Mutational analysis of a minibinder against 7,8-dihydroneopterin aldolase

The target was a bacterial 7,8-dihydroneopterin aldolase: MARRSKSSSDVIRLHNAVFYAYHGVLSDEQTLGGKFEVDVDLHCDLSRGARSDNLRQTVNYERVYESINKLVLGRKYYLIEALAETIADGLLRDFKKISKVVVRVRKPSAPVKGVIDYVEVEIARERK

The starting design was a minibinder of 64 residues: SYREKAEPAILYMEQYLIAYKDESGSPDYKEAKRLLDEFKRTGDPEVLKQMIQFKREQAAKLNQ

In silico complex, binder last:
Amino acid sequence: MARRSKSSSDVIRLHNAVFYAYHGVLSDEQTLGGKFEVDVDLHCDLSRGARSDNLRQTVNYERVYESINKLVLGRKYYLIEALAETIADGLLRDFKKISKVVVRVRKPSAPVKGVIDYVEVEIARERK
Amino acid sequence: SYREKAEPAILYMEQYLIAYKDESGSPDYKEAKRLLDEFKRTGDPEVLKQMIQFKREQAAKLNQ
Repeated sequence: MARRSKSSSDVIRLHNAVFYAYHGVLSDEQTLGGKFEVDVDLHCDLSRGARSDNLRQTVNYERVYESINKLVLGRKYYLIEALAETIADGLLRDFKKISKVVVRVRKPSAPVKGVIDYVEVEIARERK
Repeated sequence: SYREKAEPAILYMEQYLIAYKDESGSPDYKEAKRLLDEFKRTGDPEVLKQMIQFKREQAAKLNQ
């Protein structure tokens, strides 16, 4: 007997999408660039897609990746939280099935050298 | 070093082609694809220099 999953707890996670980009406040960051790592957690009701086995009834994570890639490369941001905010807003705008998104952006080459491995920001935004 | 410069250039070009696939007819897109394809075939340092220059030109256009 199959059991229905609860829609409020369902999530799709994209882990460790890696981009080369030019975000940052320092001249070297803006001219030489660096690697950035992005995670997104997409809160959405997966029950219909799970029952139907139909791509049109779920969030297409390949298209989510493409959207993130365009947002990361589309302009330079001084702050990685501004980048994270842009990603969250873009995903909520373009993927109506997403009720909440959590975005994590990591900067492994942060200017705090020799002290930490990376700086990470995490933001969560819900559809209103 | 050559390797240290090549990896970021390849990654950027691959990301560029994904990000702008809806503009695949544009001169910039065609140039990016030509350079990446040629570099993958040849490993030519001159093509690498062109990819690095393309990357810097695209970065300079941002926020203008």

The site comprised a target strand bearing F19 and Y20, the nearby K35, a helix bearing Y65, E66, N69, K70 and L73, and loops bearing Y22, R75 and K76. Binder helix 1 lay against the strand and helix, while helix 3 and the tail reached target Y20 and the loops. All structures and binding outcomes were computed, and none was measured experimentally. Each mutant was made from, and compared with, the best binder so far, termed the working design.

1. Against the starting design, I10V, I18L and Q58Y together were predicted to give a better binder. In helix 1, I18 had touched only target Y65, whereas leucine also reached E66 and N69. In helix 3, Y58 gained a hydrogen bond to the backbone of target L73; position 10 made no lasting contact as either residue. The contributions could not be separated, and all three mutations entered the working design.

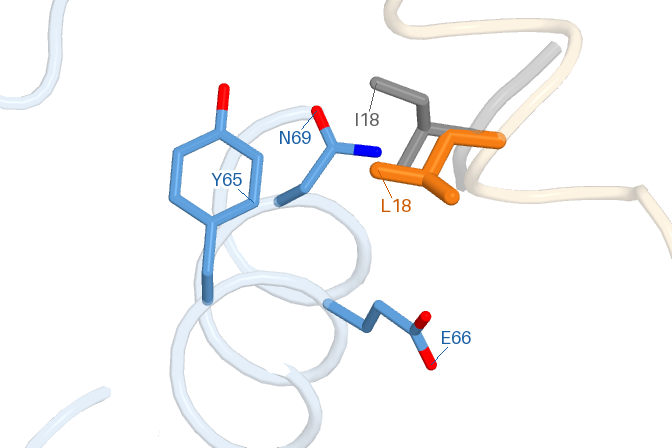
I18L beside target Y65, E66 and N69, with the old side chain gray, the new one orange and target residues blue. These views use one predicted model apiece and draw its polar contacts as dashes; a bond that most other predictions lack is treated as absent in the text.

2. The combination of L11W, Y12I and N63W seemed to hurt predicted binding. In the tail, W63 gained hydrogen bonds to the backbone of target Y22 and Q30, and in helix 1, W11 added target V18 and K35. However, I12 lost the tyrosine's contacts with target Y22 and L73, and binder E7 lost its salt bridge to target K35. The new contacts apparently did not compensate, and the mutant was discarded.

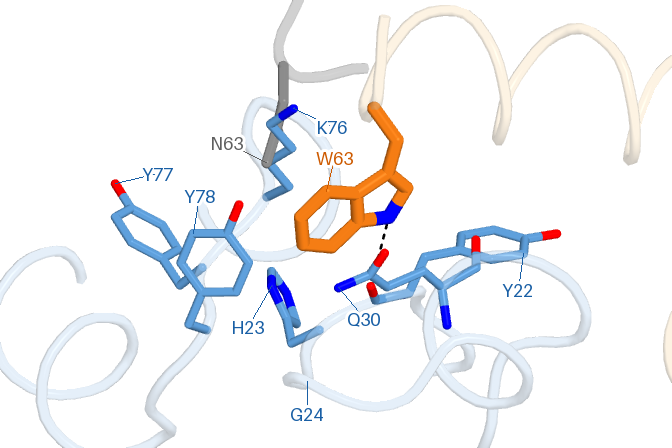
N63W with target Y22, H23, G24, Q30, K76, Y77 and Y78, the old binder superimposed on the new pose.

3. The L18F mutant was expected to be less able to bind the target. Phenylalanine retained target Y65 and E66, but neither it nor binder Q15 still packed against target N69. The rigid ring probably fitted this helical surface less well than leucine, which was kept.

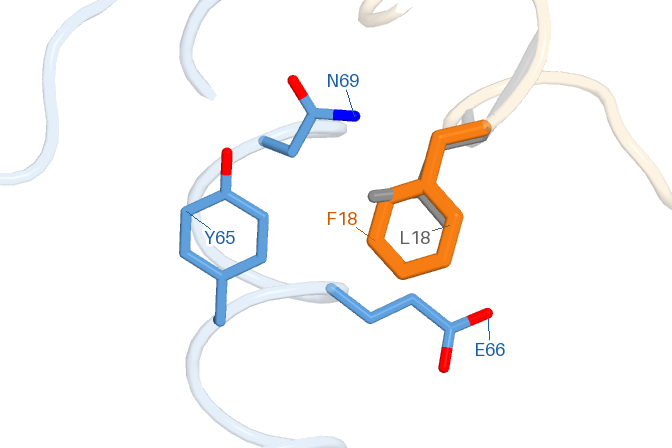
L18F beside target Y65, E66 and N69.

4. The model suggested that R56E, Y58P and A59S, all in helix 3, greatly hindered recognition of the target. The original residues had contacted target Y22, L73 and K76, but the mutant could not be placed reliably and was dropped. Proline may have disrupted the helix, although its effect was not isolated.

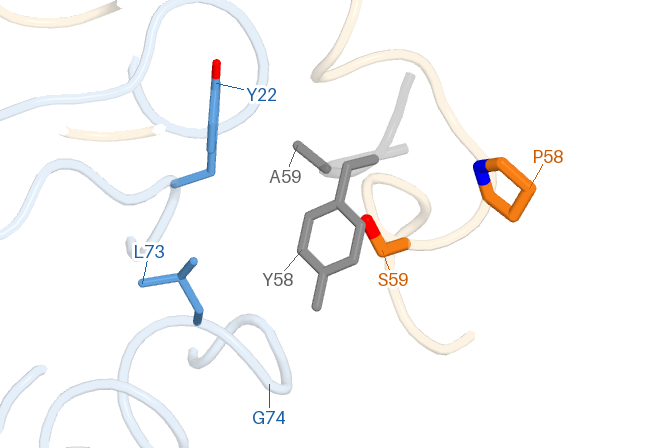
A59S and Y58P with target Y22, L73 and G74, the mutant superimposed on the earlier design's pose.

5. When Y12R was tried, modelled binding dropped sharply. The tyrosine had rested against target Y20, Y22 and L73, and with arginine no trustworthy complex emerged. A charged group was presumably ill suited to this largely nonpolar patch, and the working design stood.

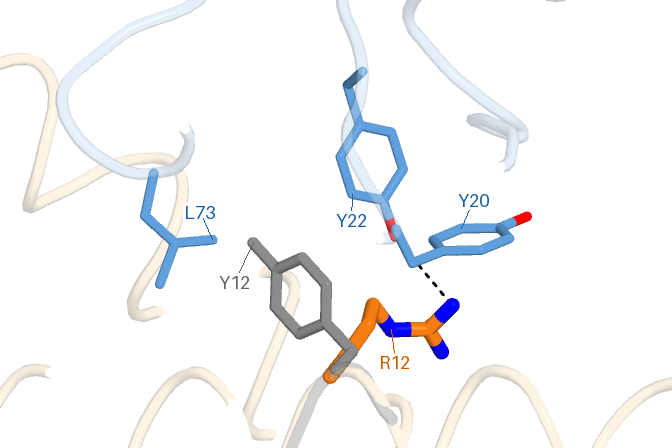
Y12R beside target Y20, Y22 and L73.

6. Against the working design, K55M was predicted to give a far better binder. This helix 3 lysine had touched target Y20 and Y22, whereas methionine touched only Y20, so contacts alone did not explain the gain. A slender, uncharged chain may have avoided the cost of partly burying a charge. K55M was carried forward.

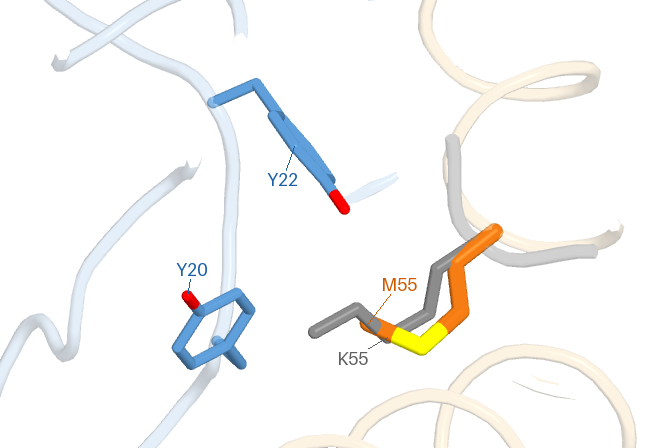
K55M beside target Y20 and Y22.

7. Together, L11R, Y58F and A60I seemed to hurt predicted binding severely. R11 exchanged packing against target V18 and F19 for a hydrogen bond to the V18 backbone. F58 only grazed target L73, and position 60 remained marginal to target K76. Binder Y16 and M55 also lost their packing against target L73 and Y20, respectively. No single mutation could be blamed, and none was kept.

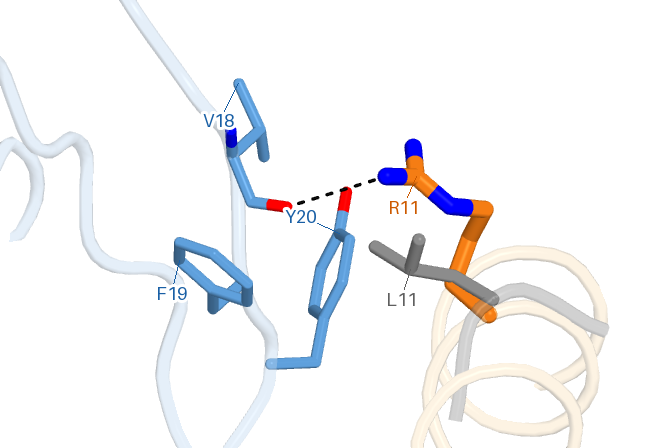
L11R beside target V18, F19 and Y20.

8. The D28E mutant was expected to bind about as well as the working design. Neither acid made lasting contact with the target from this position in helix 2, which probably explained the indifference. D28 was retained.

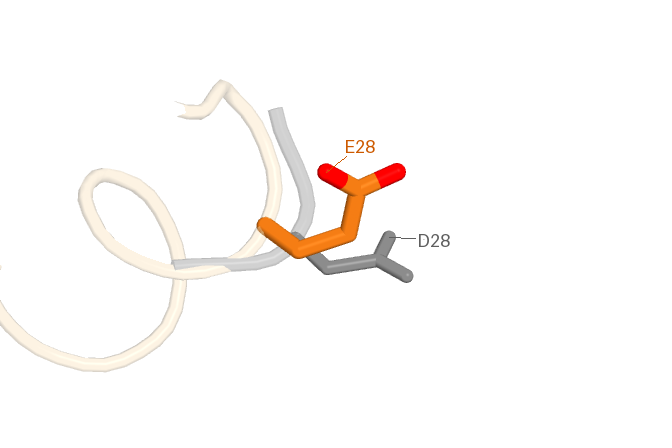
D28E, with no target residue near enough to be drawn.

9. The model suggested that A59M hindered recognition. In helix 3, alanine had packed against target Y22 while its backbone hydrogen-bonded to target K76. Methionine touched both but lost that bond, and binder M55 lost its packing against target Y20. The longer chain may have displaced the helix, and it was not adopted.

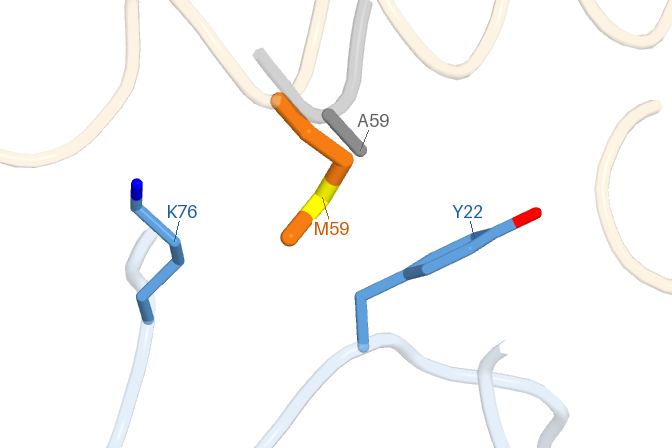
A59M beside target Y22 and K76.

10. With E7K, modelled binding held roughly steady. In the working design this helix 1 glutamate only brushed target K35, and lysine made no persistent contact. Binder L11 also lost contact with target Y20, without evident cost. The charge at position 7 appeared to matter little, and E7 stayed.

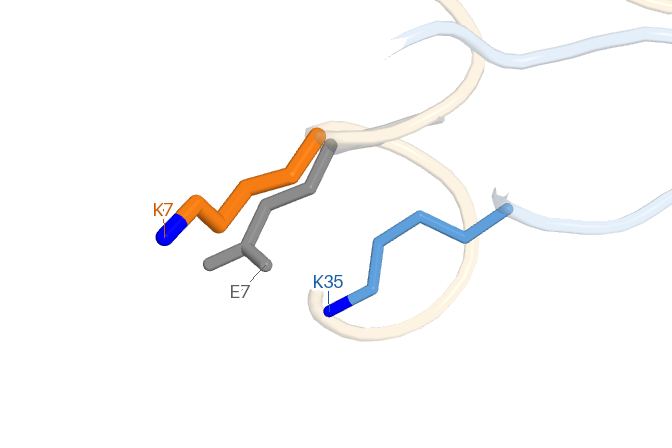
E7K beside target K35.

11. L11Y was predicted to give a poorer binder than the working design. Tyrosine hydrogen-bonded to the backbone of target V18 but gave up leucine's contact with F19, while binder Y16 and Y58 ceased to pack against target L73. As with arginine earlier, a new polar bond seemed a poor exchange for nonpolar fit, and leucine remained.

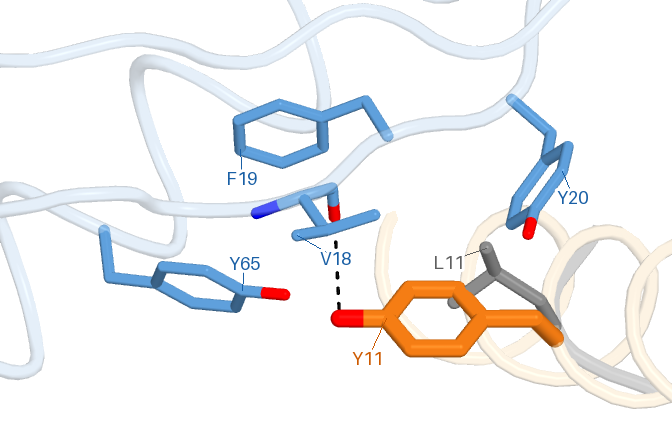
L11Y beside target V18, F19, Y20 and Y65.

12. The L62D mutation seemed to hurt predicted binding greatly. In the tail, leucine had lain along target G74, R75 and K76, whereas aspartate held no contact despite the positive charges nearby. This loop apparently offered a packing surface that a short acid could not use. The mutant was set aside.

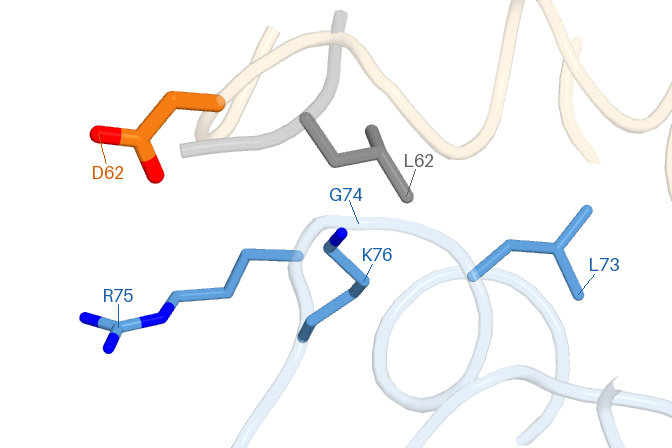
L62D beside target L73, G74, R75 and K76.

13. The N63D mutant was expected to bind less well. Aspartate still packed against target K76 and gained a salt bridge to it, but lost asparagine's hydrogen bond to its backbone. The amide, which can donate such a bond, was probably worth more than an exposed ion pair, and it was kept.

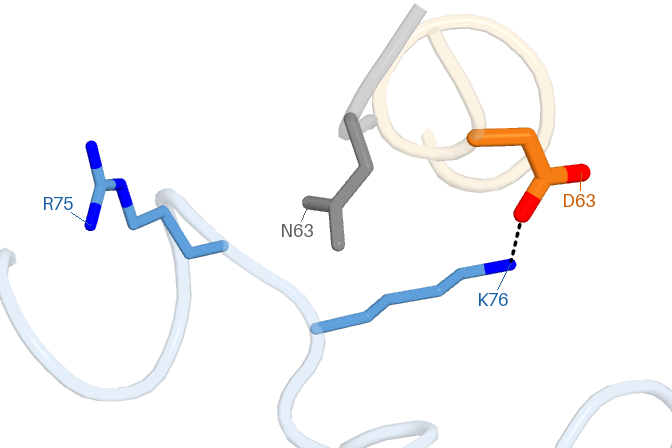
N63D beside target R75 and K76.

14. The model suggested that L18K strongly hindered recognition. Leucine's packing against target Y65, E66 and N69 gave way to glancing contacts with Y65 and N69, and no salt bridge formed with E66. Although binder N63 gained contact with target R75, compact nonpolar packing at position 18 appeared more important. L18 was retained.

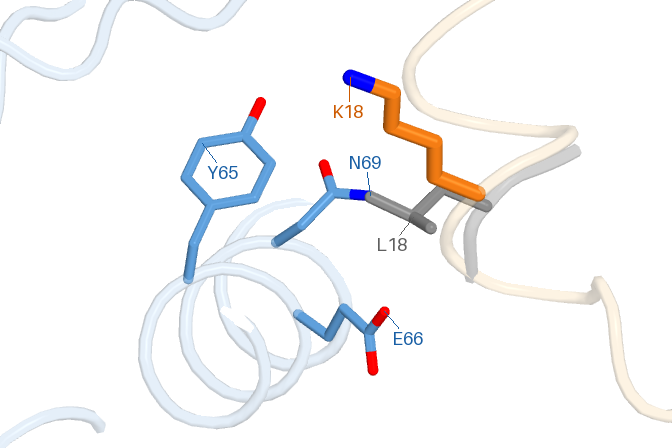
L18K beside target Y65, E66 and N69.

15. When R56L was tried, modelled binding fell. Arginine had skimmed target Y22, T31 and L32 from helix 3, whereas leucine settled against Y22. The contacts offered no clear reason for the decline, and the mutation was not kept.

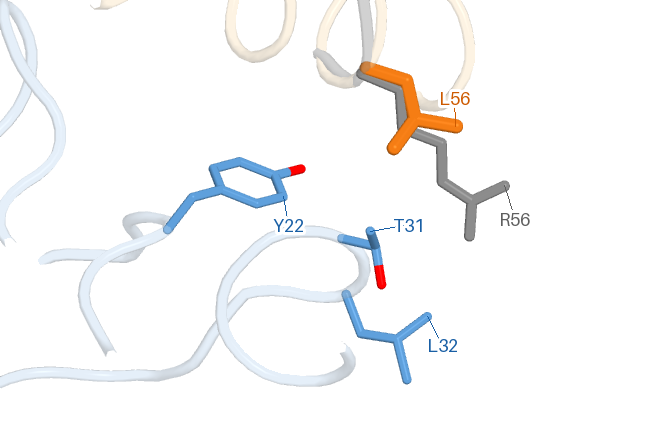
R56L beside target Y22, T31 and L32.

16. Against the working design, P8W was predicted to leave binding essentially unchanged. In helix 1, tryptophan kept proline's contact with target Y20 and added K35. Binder N63 gained target R75, but binder L11 lost target Y20. These changes may have cancelled out, and proline stayed.

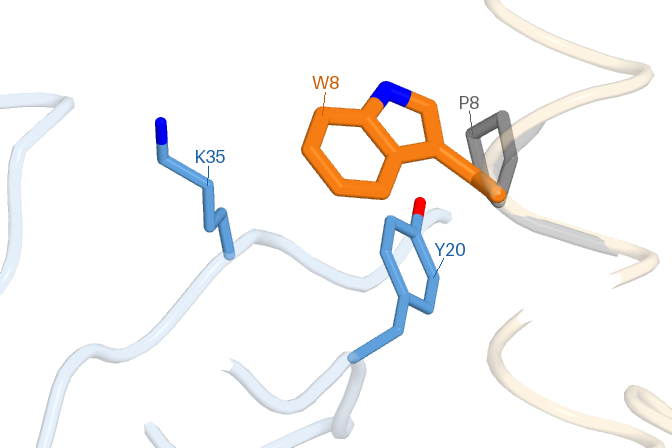
P8W beside target Y20 and K35.

17. The Y12F mutation seemed to help predicted binding. Phenylalanine retained target Y22 and L73 but not Y20, and binder Y16 lost target L73, so added contacts were not the explanation. Removing the hydroxyl may have made the ring easier to bury, consistent with the poor result for arginine. Y12F entered the working design.

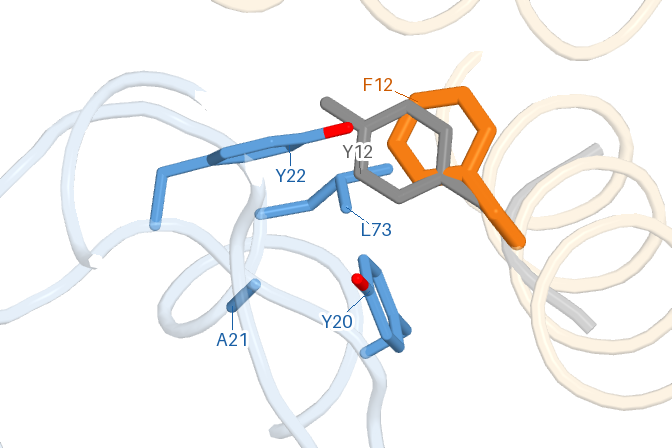
Y12F beside target Y20, A21, Y22 and L73.

18. The M55W mutant was expected to be far less able to bind. Tryptophan spread across target Y20, Y22 and L32, and binder K5 and I52 also reached L32. However, the backbone hydrogen bond from position 55 to target Y22 disappeared, as did the contacts of binder F12 with target Y22 and binder E7 with target K35. The bulky ring probably shifted the binder, and methionine was kept.

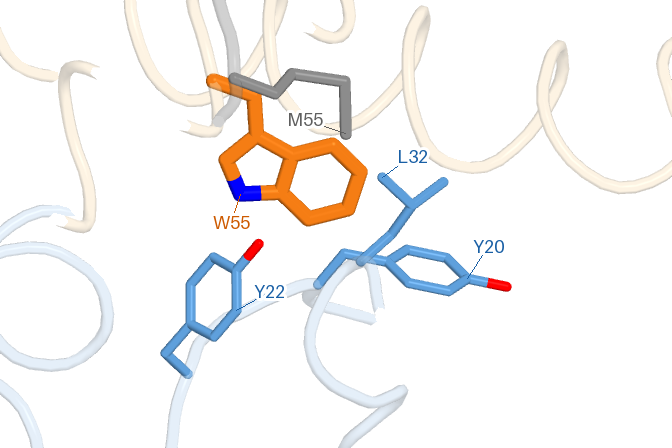
M55W beside target Y20, Y22 and L32.

19. With A59I, modelled binding dropped steeply. Like methionine, isoleucine touched target Y22 and K76 but forfeited alanine's backbone hydrogen bond to K76. Branching close to the backbone may have been especially hard to accommodate, and alanine remained.

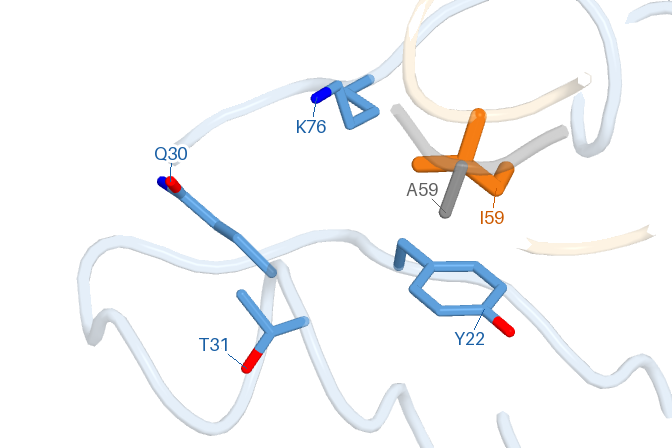
A59I beside target Y22, Q30, T31 and K76.

The best design overall carried I10V, Y12F, I18L, K55M and Q58Y. It was predicted to bind far better than the starting design, with a confidently modelled interface.

Its sequence was: SYREKAEPAVLFMEQYLLAYKDESGSPDYKEAKRLLDEFKRTGDPEVLKQMIQFMREYAAKLNQ

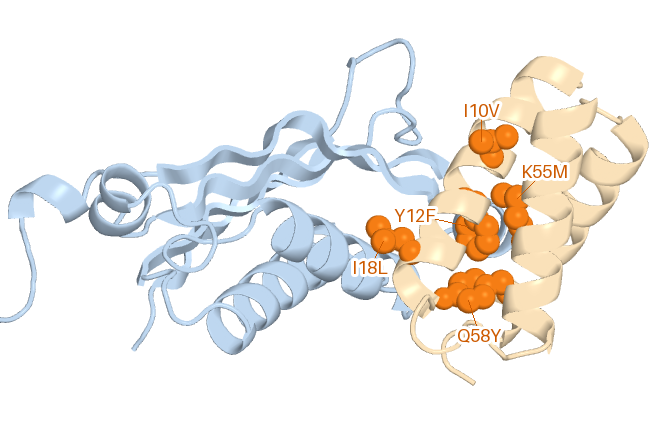
The final complex, with the target pale blue, the binder pale orange and side chains differing from the start as orange spheres.

Overall, the predictions favored nonpolar side chains of closely matched size. In binder helix 1, these were leucine at 11 against target V18, F19 and Y20, phenylalanine at 12 against target Y22 and L73, and leucine at 18 against target Y65, E66 and N69. Binder Q15 hydrogen-bonded to target Y20 and N69, and binder K21 paired with target E66, although neither was varied.

In helix 3 and the tail, the predictions favored methionine at 55 against target Y20, arginine over leucine at 56, and a small alanine at 59, leucine at 62 and asparagine at 63 around target K76. Tyrosine at 58 bonded to the backbone of target L73 but was never tested alone. Binder positions 7, 8 and 28 tolerated the mutations tried. The predictions disfavored charge at 12, 18, 55, 62 and 63, aromatic bulk at 11, 18 and 55, and larger side chains at 59, even where these brought new contacts.